# An antibody Fv against acyl carrier protein

The target is an acyl carrier protein from a protostome animal, a member of the family that carries growing chains during fatty acid synthesis.

Target sequence: KKFLSHVPLTLDMVNQRVLLVLRLYDKINPDKLTLESHFINDLGLDSLDHVEVIMAIEDEFGFEIPDSDAERLLTPAHIVQYIADKEDLH

Starting Fv, heavy chain (HC) and light chain (LC): VH: QVQLQQSGPELVKPGASVKMSCKASGYTFTLRFIGWVKQRTGQGLEWIGEIDPRDGQTYYNEKFKDKATLTADKSSNTAYMQLSSLTSEDSAVYFCARIQFVLGSTMAYWGQGTTVTVSS VL: DIELTQSPASLSASVGETVTITCRASGNIDNRLAWYQQKQGKSPQLLVYKASNLADGVPSRFSGSGSGTQYSLKINSLQPEDFGSYYCQHTGSSSPLTFGGGTKLEIK

The two are predicted to dock like this:
């Protein structure tokens, strides 16, 4: 068996990776960031910022999120739910 | 396998309230929204609203915002809908369904429906 | 809010025929449209998501198409089990989710 270069993705890992990506985004105040923080209403992002956030998530997880799906991903928890469904996590 | 098991039929009087349940199994309850749909006999489908079971956040069709109250209990993997001030117009089958964002926010898995009959 | 106009309201066809049901949106919905089948006395079942993608387990005789404001569900070579009602649904996040009025398909 070769090296275990692929670690199975768990919900906890998705939660932490999503939050990590968002903490590194320069326009997000990390002190206000929770899984339930609304990107626009709570974190003060505009439409372009939201696109940049989604792009950062796409880069982290290695897949594309179509714009029509992304428009409903307005909190980190929504992004976690999307990724969990995409990766077939139970 | 994903299942949504809804509570049994209700026969209620005008003016009363009713609370129905939608118990989820086969997946992590907090990972998907639960939507609710009304269907009167011989008529079409009406979207009532949806709930995020992780934090309880709700989104309602304006038509139902004063009629329906959606809640979720993470410890029992159960979503609830309460209908208030019942009239004959509320007699219908009510469905819960699991929403999948990756499928364009569609309702991919449905409960079997709860029939509510409002009679004097 | 987006309104969906589904046509026809009812349709009769024979086994083996091909039918097309249409759904017109009052504004551009960018393929945020689903189709559902509901057999009498049963829950709806997802047929098509994002206008043209078949849900798992749906026979290939079903197909969805369209863009902008005009969408269609086509059923090739009707089977007896295709009897029932069909609904389109707008699935946008920023407006109420809405269903079309439905099309009742009766097999002659």
């Amino acid at each position: 068996k070769k090296f275990l270069s692929h670690v199975p993705l768990t919900l906890d890992m998705v939660n932490q990776r999503v939050l990590l990506v968002l903490r590194l985004y320069d326009k997000i105040n990390p002190d206000k960031l929770t899984l339930e923080s609304h990107f626009i209403n709570d974190l003060g992002l505009d439409s372009l910022d939201h696109v940049e956030v989604i792009m950062a998530i796409e880069d982290e997880f290695g897949f594309e999120i179509p714009d029509s799906d992304a428009e409903r991903l307005l909190t980190p928890a929504h992004i976690v739910q999307y990724i969990a469904d995409k990766e077939d996590l139970h | 396998q994903v299942q949504l098991q809804q509570s049994g039929p209700e026969l209620v009087k005008p003016g009363a309230s009713v609370k129905m349940s939608c118990k989820a199994s086969g997946y992590t309850f907090t990972l998907r929204f639960i939507g609710w749909v009304k269907q009167r006999t011989g008529q079409g489908l009406e979207w009532i609203g949806e709930i995020d079971p992780r934090d309880g956040q709700t989104y309602y069709n304006e038509k139902f915002k004063d009629k329906a109250t959606l809640t979720a209990d993470k410890s029992s993997n159960t979503a609830y809908m309460q209908l208030s001030s019942l009239t004959s117009e509320d007699s219908a089958v009510y469905f819960c369904a699991r929403i999948q964002f990756v499928l364009g926010s569609t309702m991919a898995y449905w409960g079997q429906g709860t029939t509510v009959t409002v009679s004097s | 809010d987006i309104e969906l106009t589904q046509s026809p309201a009812s349709l009769s066809a024979s086994v083996g025929e091909t039918v097309t049901i249409t759904c017109r949106a009052s504004g551009n919905i960018d393929n945020r449209l689903a189709w559902y089948q509901q057999k009498q006395g049963k829950s709806p079942q997802l047929l098509v998501y994002k206008a043209s993608n078949l849900a798992d387990g749906v026979p290939s005789r079903f197909s969805g198409s369209g863009s902008g404001t005009q969408y269609s569900l086509k059923i090739n070579s009707l089977q007896p089990e295709d009897f029932g009602s069909y609904y389109c649904q707008h699935t946008g996040s920023s407006s109420p989710l809405t269903f079309g009025g439905g099309t009742k398909l009766e097999i002659k």

Residues are numbered sequentially along each chain. Every structure and outcome here comes from computation, with nothing measured in the laboratory.

The site is largely helical. In the starting model, the HC loops cover the target's H78, Q81, Y82 and D85, while the LC forms salt bridges with the target's D69 and E71. Both chains meet the target's R72. The starting design serves as the current lead until a variant outranks it.

## 1. HC R32Y/S105D

HC R32Y/S105D is computed to be unfavorable, and the starting design stays. In that design, HC R32 in CDR-H1 forms a salt bridge with the target's D85, and HC S105 in CDR-H3 hydrogen-bonds to the target's R72. The variant yields no reliable model of the complex, and neither mutation can be singled out.

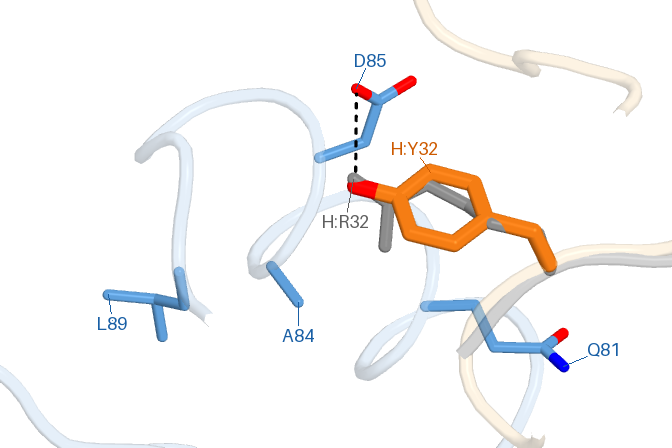
HC R32Y near the target's Q81, A84, D85 and L89, with the old side chain gray, the new one orange and target residues blue. Dashes in these pictures mark polar contacts in a single prediction; the discussion ignores those that don't recur across predictions.

## 2. HC R32Y/V102F

HC R32Y/V102F ranks higher and becomes the current lead. HC Y32 gives up the salt bridge but still lies against the target's D85. In CDR-H3, HC F102 keeps valine's contacts with the target's Y82 and D85, reaches K86 as well, and adds a backbone hydrogen bond to D85. The backbone of HC T30 also gains a bond to the target's Q81. Broader coverage of this helix may outweigh the lost charge pair, though the credit belongs to both mutations jointly.

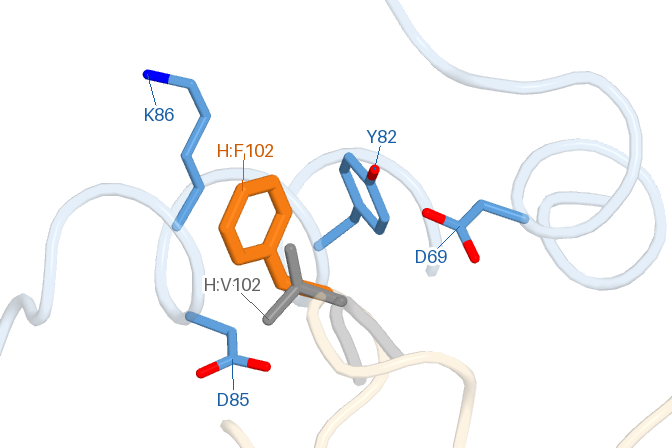
HC V102F beside the target's D69, Y82, D85 and K86.

## 3. HC I99Y

HC I99Y is predicted to be severely damaging and is dropped. The isoleucine, at the base of CDR-H3, only grazes the target's R72, and with tyrosine no dependable pose emerges. So slight a contact does not explain the loss; the larger ring may disturb the loop's footing.

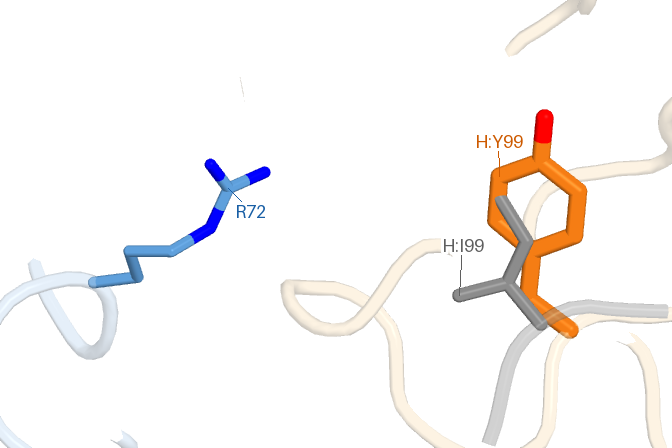
HC I99Y with the target's R72.

## 4. HC Y59L/F101H

The calculation strongly disfavors HC Y59L/F101H, leaving the current lead in place. HC Y59 in CDR-H2 merely brushes the target's H78, whereas HC F101 in CDR-H3 nestles among the target's L73, H78, Q81 and Y82. Polar histidine may suit that partly hydrophobic patch poorly, but the variant cannot be placed with confidence, and either mutation could be responsible.

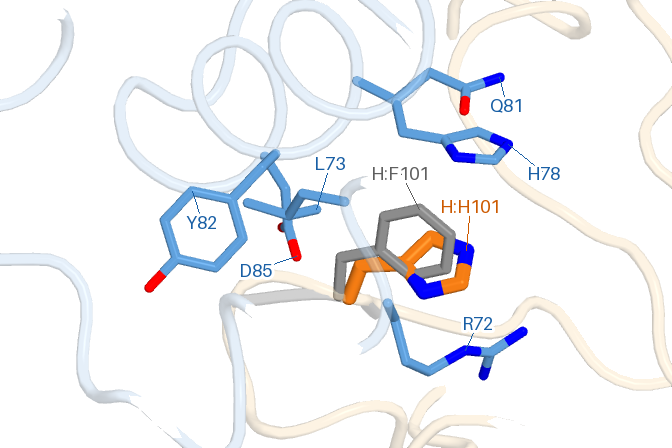
HC F101H, laid onto the earlier design's pose, among the target's R72, L73, H78, Q81, Y82 and D85.

## 5. HC L103A

HC L103A ranks far lower and is discarded. This CDR-H3 leucine has only marginal contact with the target's D85, yet the alanine variant gives no credible complex. Bulk here may support the loop's shape, a role that target contacts would not reveal.

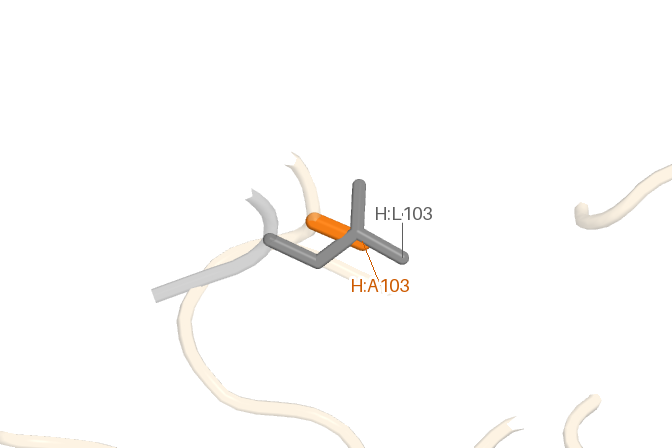
HC L103A, with no target residue close enough to be drawn.

## 6. HC E50Q/L103S

HC E50Q/L103S is computed to be highly unfavorable, so the current lead stands. Glutamine removes the charge with which HC E50, in CDR-H2, pairs with the target's R72, and serine again shrinks HC position 103. No reliable pose results. Because shrinking that position was already costly alone, this trial cannot establish the salt bridge's worth.

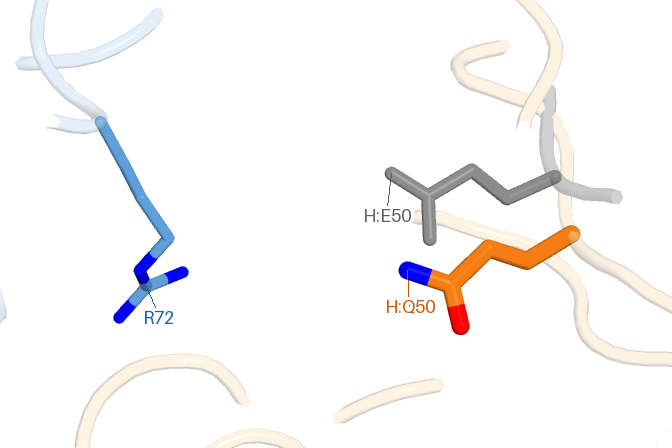
HC E50Q with the target's R72.

## 7. HC Y32F/R54G

HC Y32F/R54G is predicted to be very damaging and is not kept. HC Y32, resting against the target's D85, loses its hydroxyl. In CDR-H2, glycine removes an arginine that touches the target's A77 and forms a salt bridge with its E36. That is the larger chemical change, but the uncertain pose and paired mutations leave the cause open.

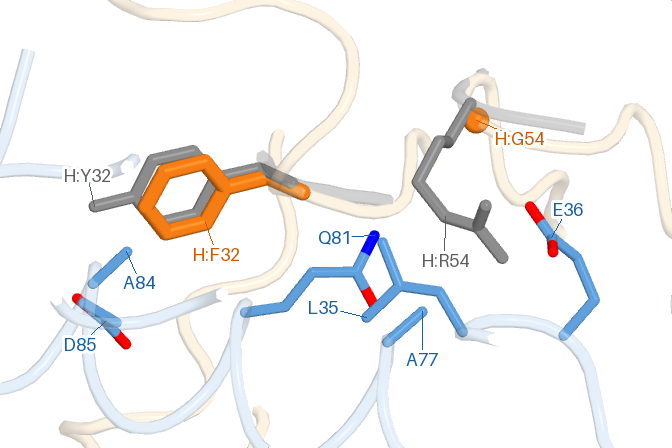
HC Y32F/R54G, laid onto the earlier design's pose, near the target's L35, E36, A77, Q81, A84 and D85.

## 8. HC F101M

HC F101M is strongly favored by the calculation and enters the current lead. Methionine retains the contact with the target's Y82 and the backbone hydrogen bond to its D85, while giving up the ring's contacts with the target's L73, H78 and Q81. The gain thus comes with fewer contacts. A slender, flexible side chain may settle against the helix with less strain than a rigid ring.

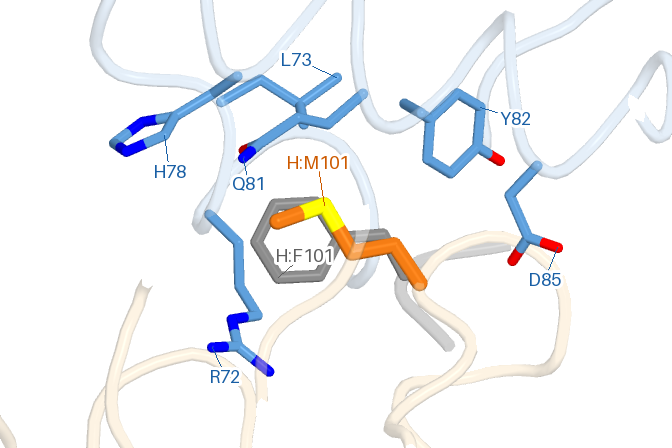
HC F101M among the target's R72, L73, H78, Q81, Y82 and D85.

## 9. HC M101L

With HC M101L the design ranks much lower, and methionine stays. Leucine preserves the same interactions with the target's Y82 and D85 and even adds contact with its Q81, so the contacts do not account for the drop. Since methionine outranks both leucine and phenylalanine, the position appears to reward an unbranched shape beyond hydrophobicity alone.

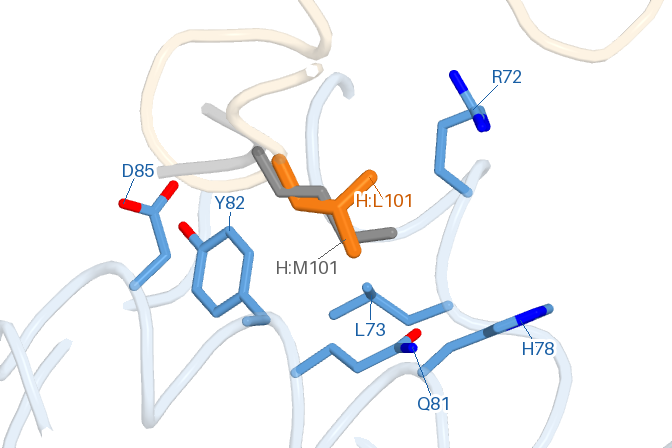
HC M101L among the target's R72, L73, H78, Q81, Y82 and D85.

## 10. LC L97Y

LC L97Y is predicted to be advantageous and is carried forward. The CDR-L3 leucine has no consistent contact with the target, whereas tyrosine just reaches the target's R72. That arginine changes partners: it gains backbone hydrogen bonds from LC T91 and G92 and contact with LC R32, while losing its bonds to HC E50 and S105. LC S93 also loses a hydrogen bond to the target's E71. The benefit may come from reseating the arginine against the LC.

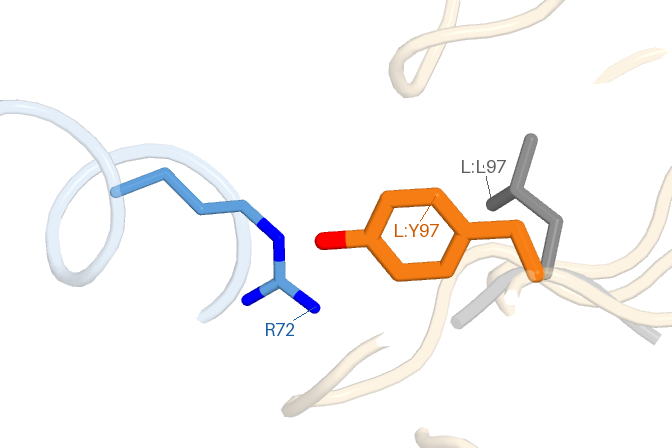
LC L97Y with the target's R72.

## 11. LC G92R

LC G92R is predicted to be tolerated, with no clear gain, and is not adopted. This CDR-L3 position trades a backbone hydrogen bond to the target's R72 for a salt bridge with its E71. The target's R72 regains HC E50 but loses LC R32 and T91. These exchanges seem to cancel.

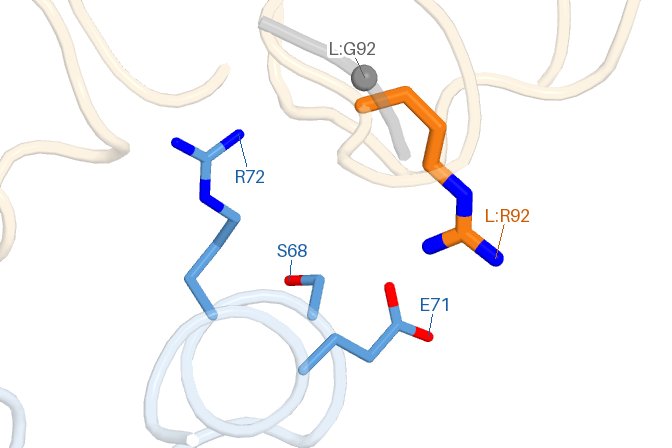
LC G92R near the target's S68, E71 and R72.

## 12. HC L103Y

HC L103Y ranks about level with the current lead, which is retained. Tyrosine rests more fully against the target's D85 than leucine does, without evident benefit. Together with the alanine result, this suggests that the position needs bulk but is flexible about its form.

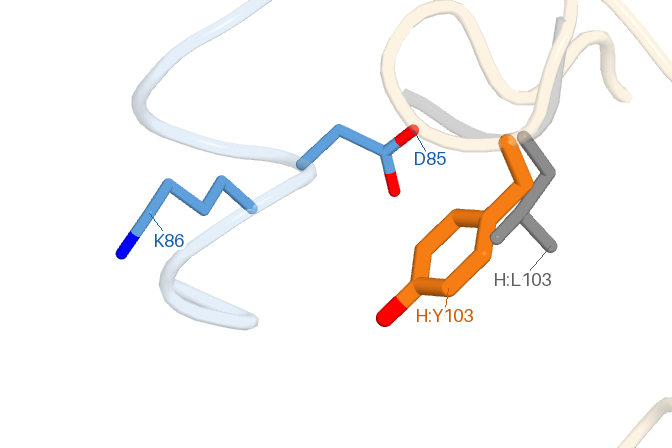
HC L103Y beside the target's D85 and K86.

## 13. HC D52H with LC S93K

HC D52H with LC S93K is heavily disfavored by the calculation and set aside. In CDR-H2, histidine exchanges aspartate's hydrogen bond to the target's Q81 for contact with its H78. The CDR-L3 lysine, like the serine before it, only skims the target's E71 and R72. CDR-H1 gains some packing, but HC T30 loses its bond to the target's Q81 and HC M101 leaves the target's Y82. A disrupted polar network around the glutamine is a plausible cause, although neither mutation is tested alone.

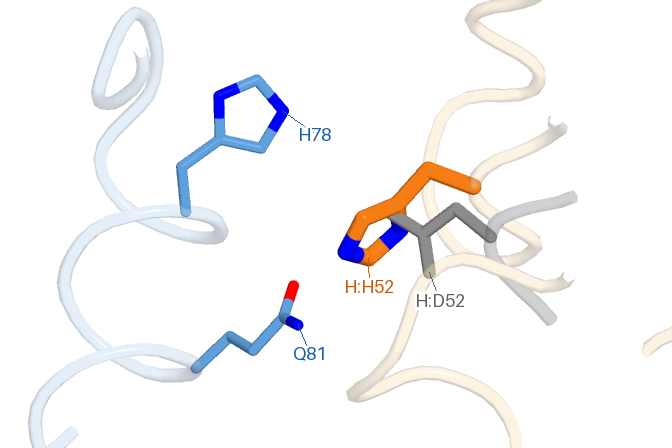
HC D52H beside the target's H78 and Q81.

## 14. LC G92S

LC G92S is computed to be essentially neutral, and glycine remains. Serine loses the backbone hydrogen bond to the target's R72 and finds no stable replacement. As with arginine at this position, that bond appears dispensable.

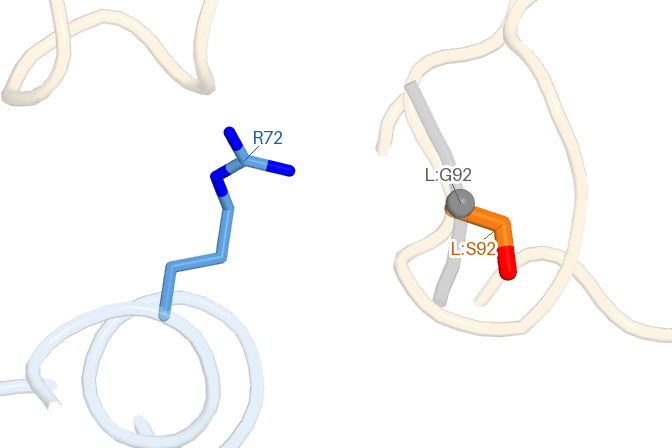
LC G92S with the target's R72.

## 15. HC L103Y with LC G92S

Combining HC L103Y with LC G92S leaves the ranking about the same, and neither is kept. The tyrosine again leans on the target's D85, the serine makes only glancing contact with its R72, and LC S93 recovers a hydrogen bond to its E71. These individually neutral mutations show no sign of cooperating.

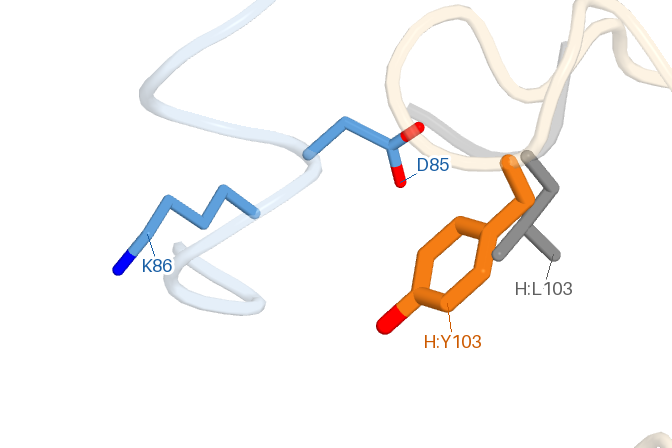
HC L103Y beside the target's D85 and K86.

## 16. HC S105D with LC P96S

HC S105D with LC P96S is computed to be favorable, and both join the current lead. HC S105 has by now lost steady contact with the target, but aspartate lies against the target's R72 and forms a salt bridge. HC E50 and M101 also engage that arginine, which leaves LC T91 and the similarly charged LC R32. Meanwhile, HC D55 approaches the like charge of the target's E36.

LC position 96, in CDR-L3, makes no lasting target contact with either residue, though replacing proline could loosen the loop. Better charge pairing is a plausible explanation, but neither mutation is isolated. HC S105D also appears in the lower-ranked trial 1, so its value may depend on its surroundings.

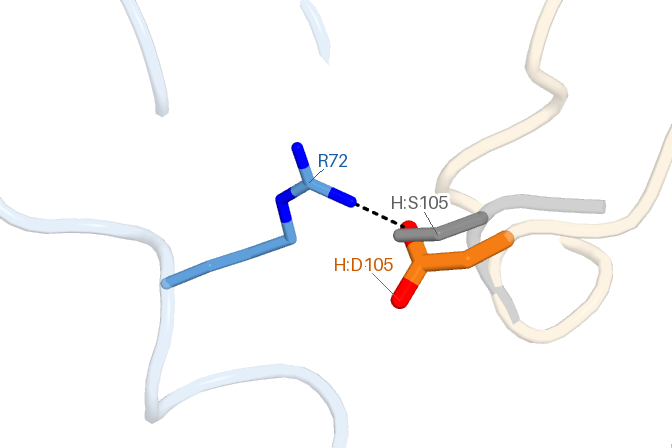
HC S105D with the target's R72.

## 17. HC T28W/L31I

HC T28W/L31I ranks far below the current lead and is dropped. In CDR-H1, tryptophan adds packing against the target's L11 and H90 and keeps a hydrogen bond to the H90 backbone, but the backbone-to-backbone bond disappears. Isoleucine keeps leucine's contact with the target's L11 while losing its A84. Either mutation may spoil the loop's close fit.

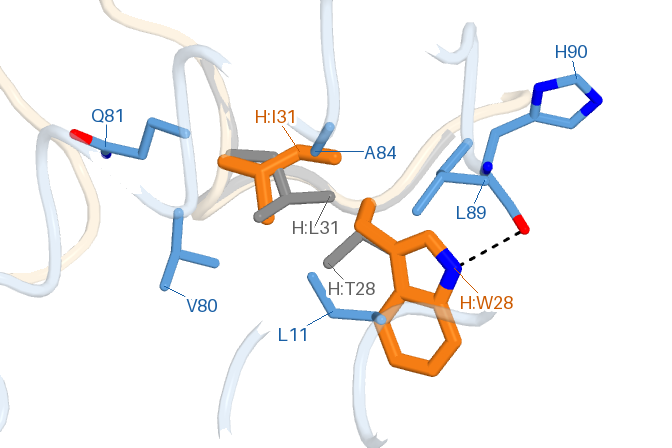
HC T28W/L31I near the target's L11, V80, Q81, A84, L89 and H90.

## The final design and the target's preferences

The best design comes from trial 16 and carries HC R32Y/F101M/V102F/S105D and LC P96S/L97Y. It ranks far above the start, with a confidently predicted interface.

Final sequences: VH: QVQLQQSGPELVKPGASVKMSCKASGYTFTLYFIGWVKQRTGQGLEWIGEIDPRDGQTYYNEKFKDKATLTADKSSNTAYMQLSSLTSEDSAVYFCARIQMFLGDTMAYWGQGTTVTVSS VL: DIELTQSPASLSASVGETVTITCRASGNIDNRLAWYQQKQGKSPQLLVYKASNLADGVPSRFSGSGSGTQYSLKINSLQPEDFGSYYCQHTGSSSSYTFGGGTKLEIK

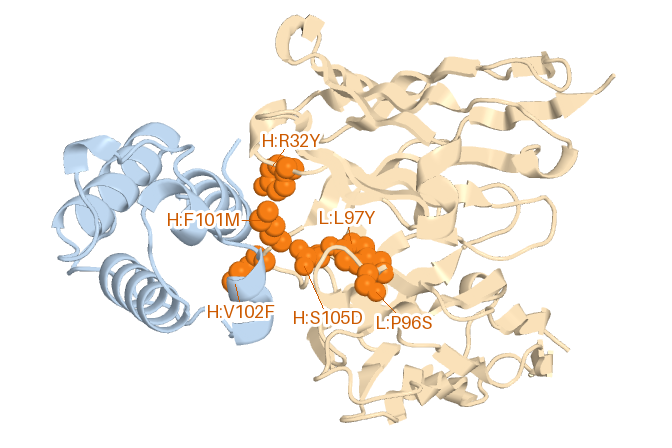
The final complex, with the target pale blue, the binder pale orange and side chains that differ from the start as orange spheres.

The predictions favor close coverage of the target's helix from Q81 to K86. Flexible methionine at HC 101 has the clearest support, accompanied by aromatic residues at HC 32 and 102 and a bulky residue at HC 103. Hydrogen bonds from HC T30 and D52 hold the target's Q81, while HC Q100, M101 and F102 bond to its D85.

Around the target's R72, the favored design places acidic side chains at HC 50 and 105 and a hydrogen-bonding tyrosine at LC 97. Basic residues answer the acidic margins, with HC R54 meeting the target's E36 and LC R32 and K50 meeting its D69. HC T28 and L31 cover the edge formed by the target's L11, A84 and H90.

The calculations argue against leucine or a return to phenylalanine at HC 101, tyrosine at HC 99 and small side chains at HC 103. Paired trials also urge caution in replacing HC T28, L31, D52 or R54. Throughout, the predictions favor suitable shape and charge over simply adding contacts.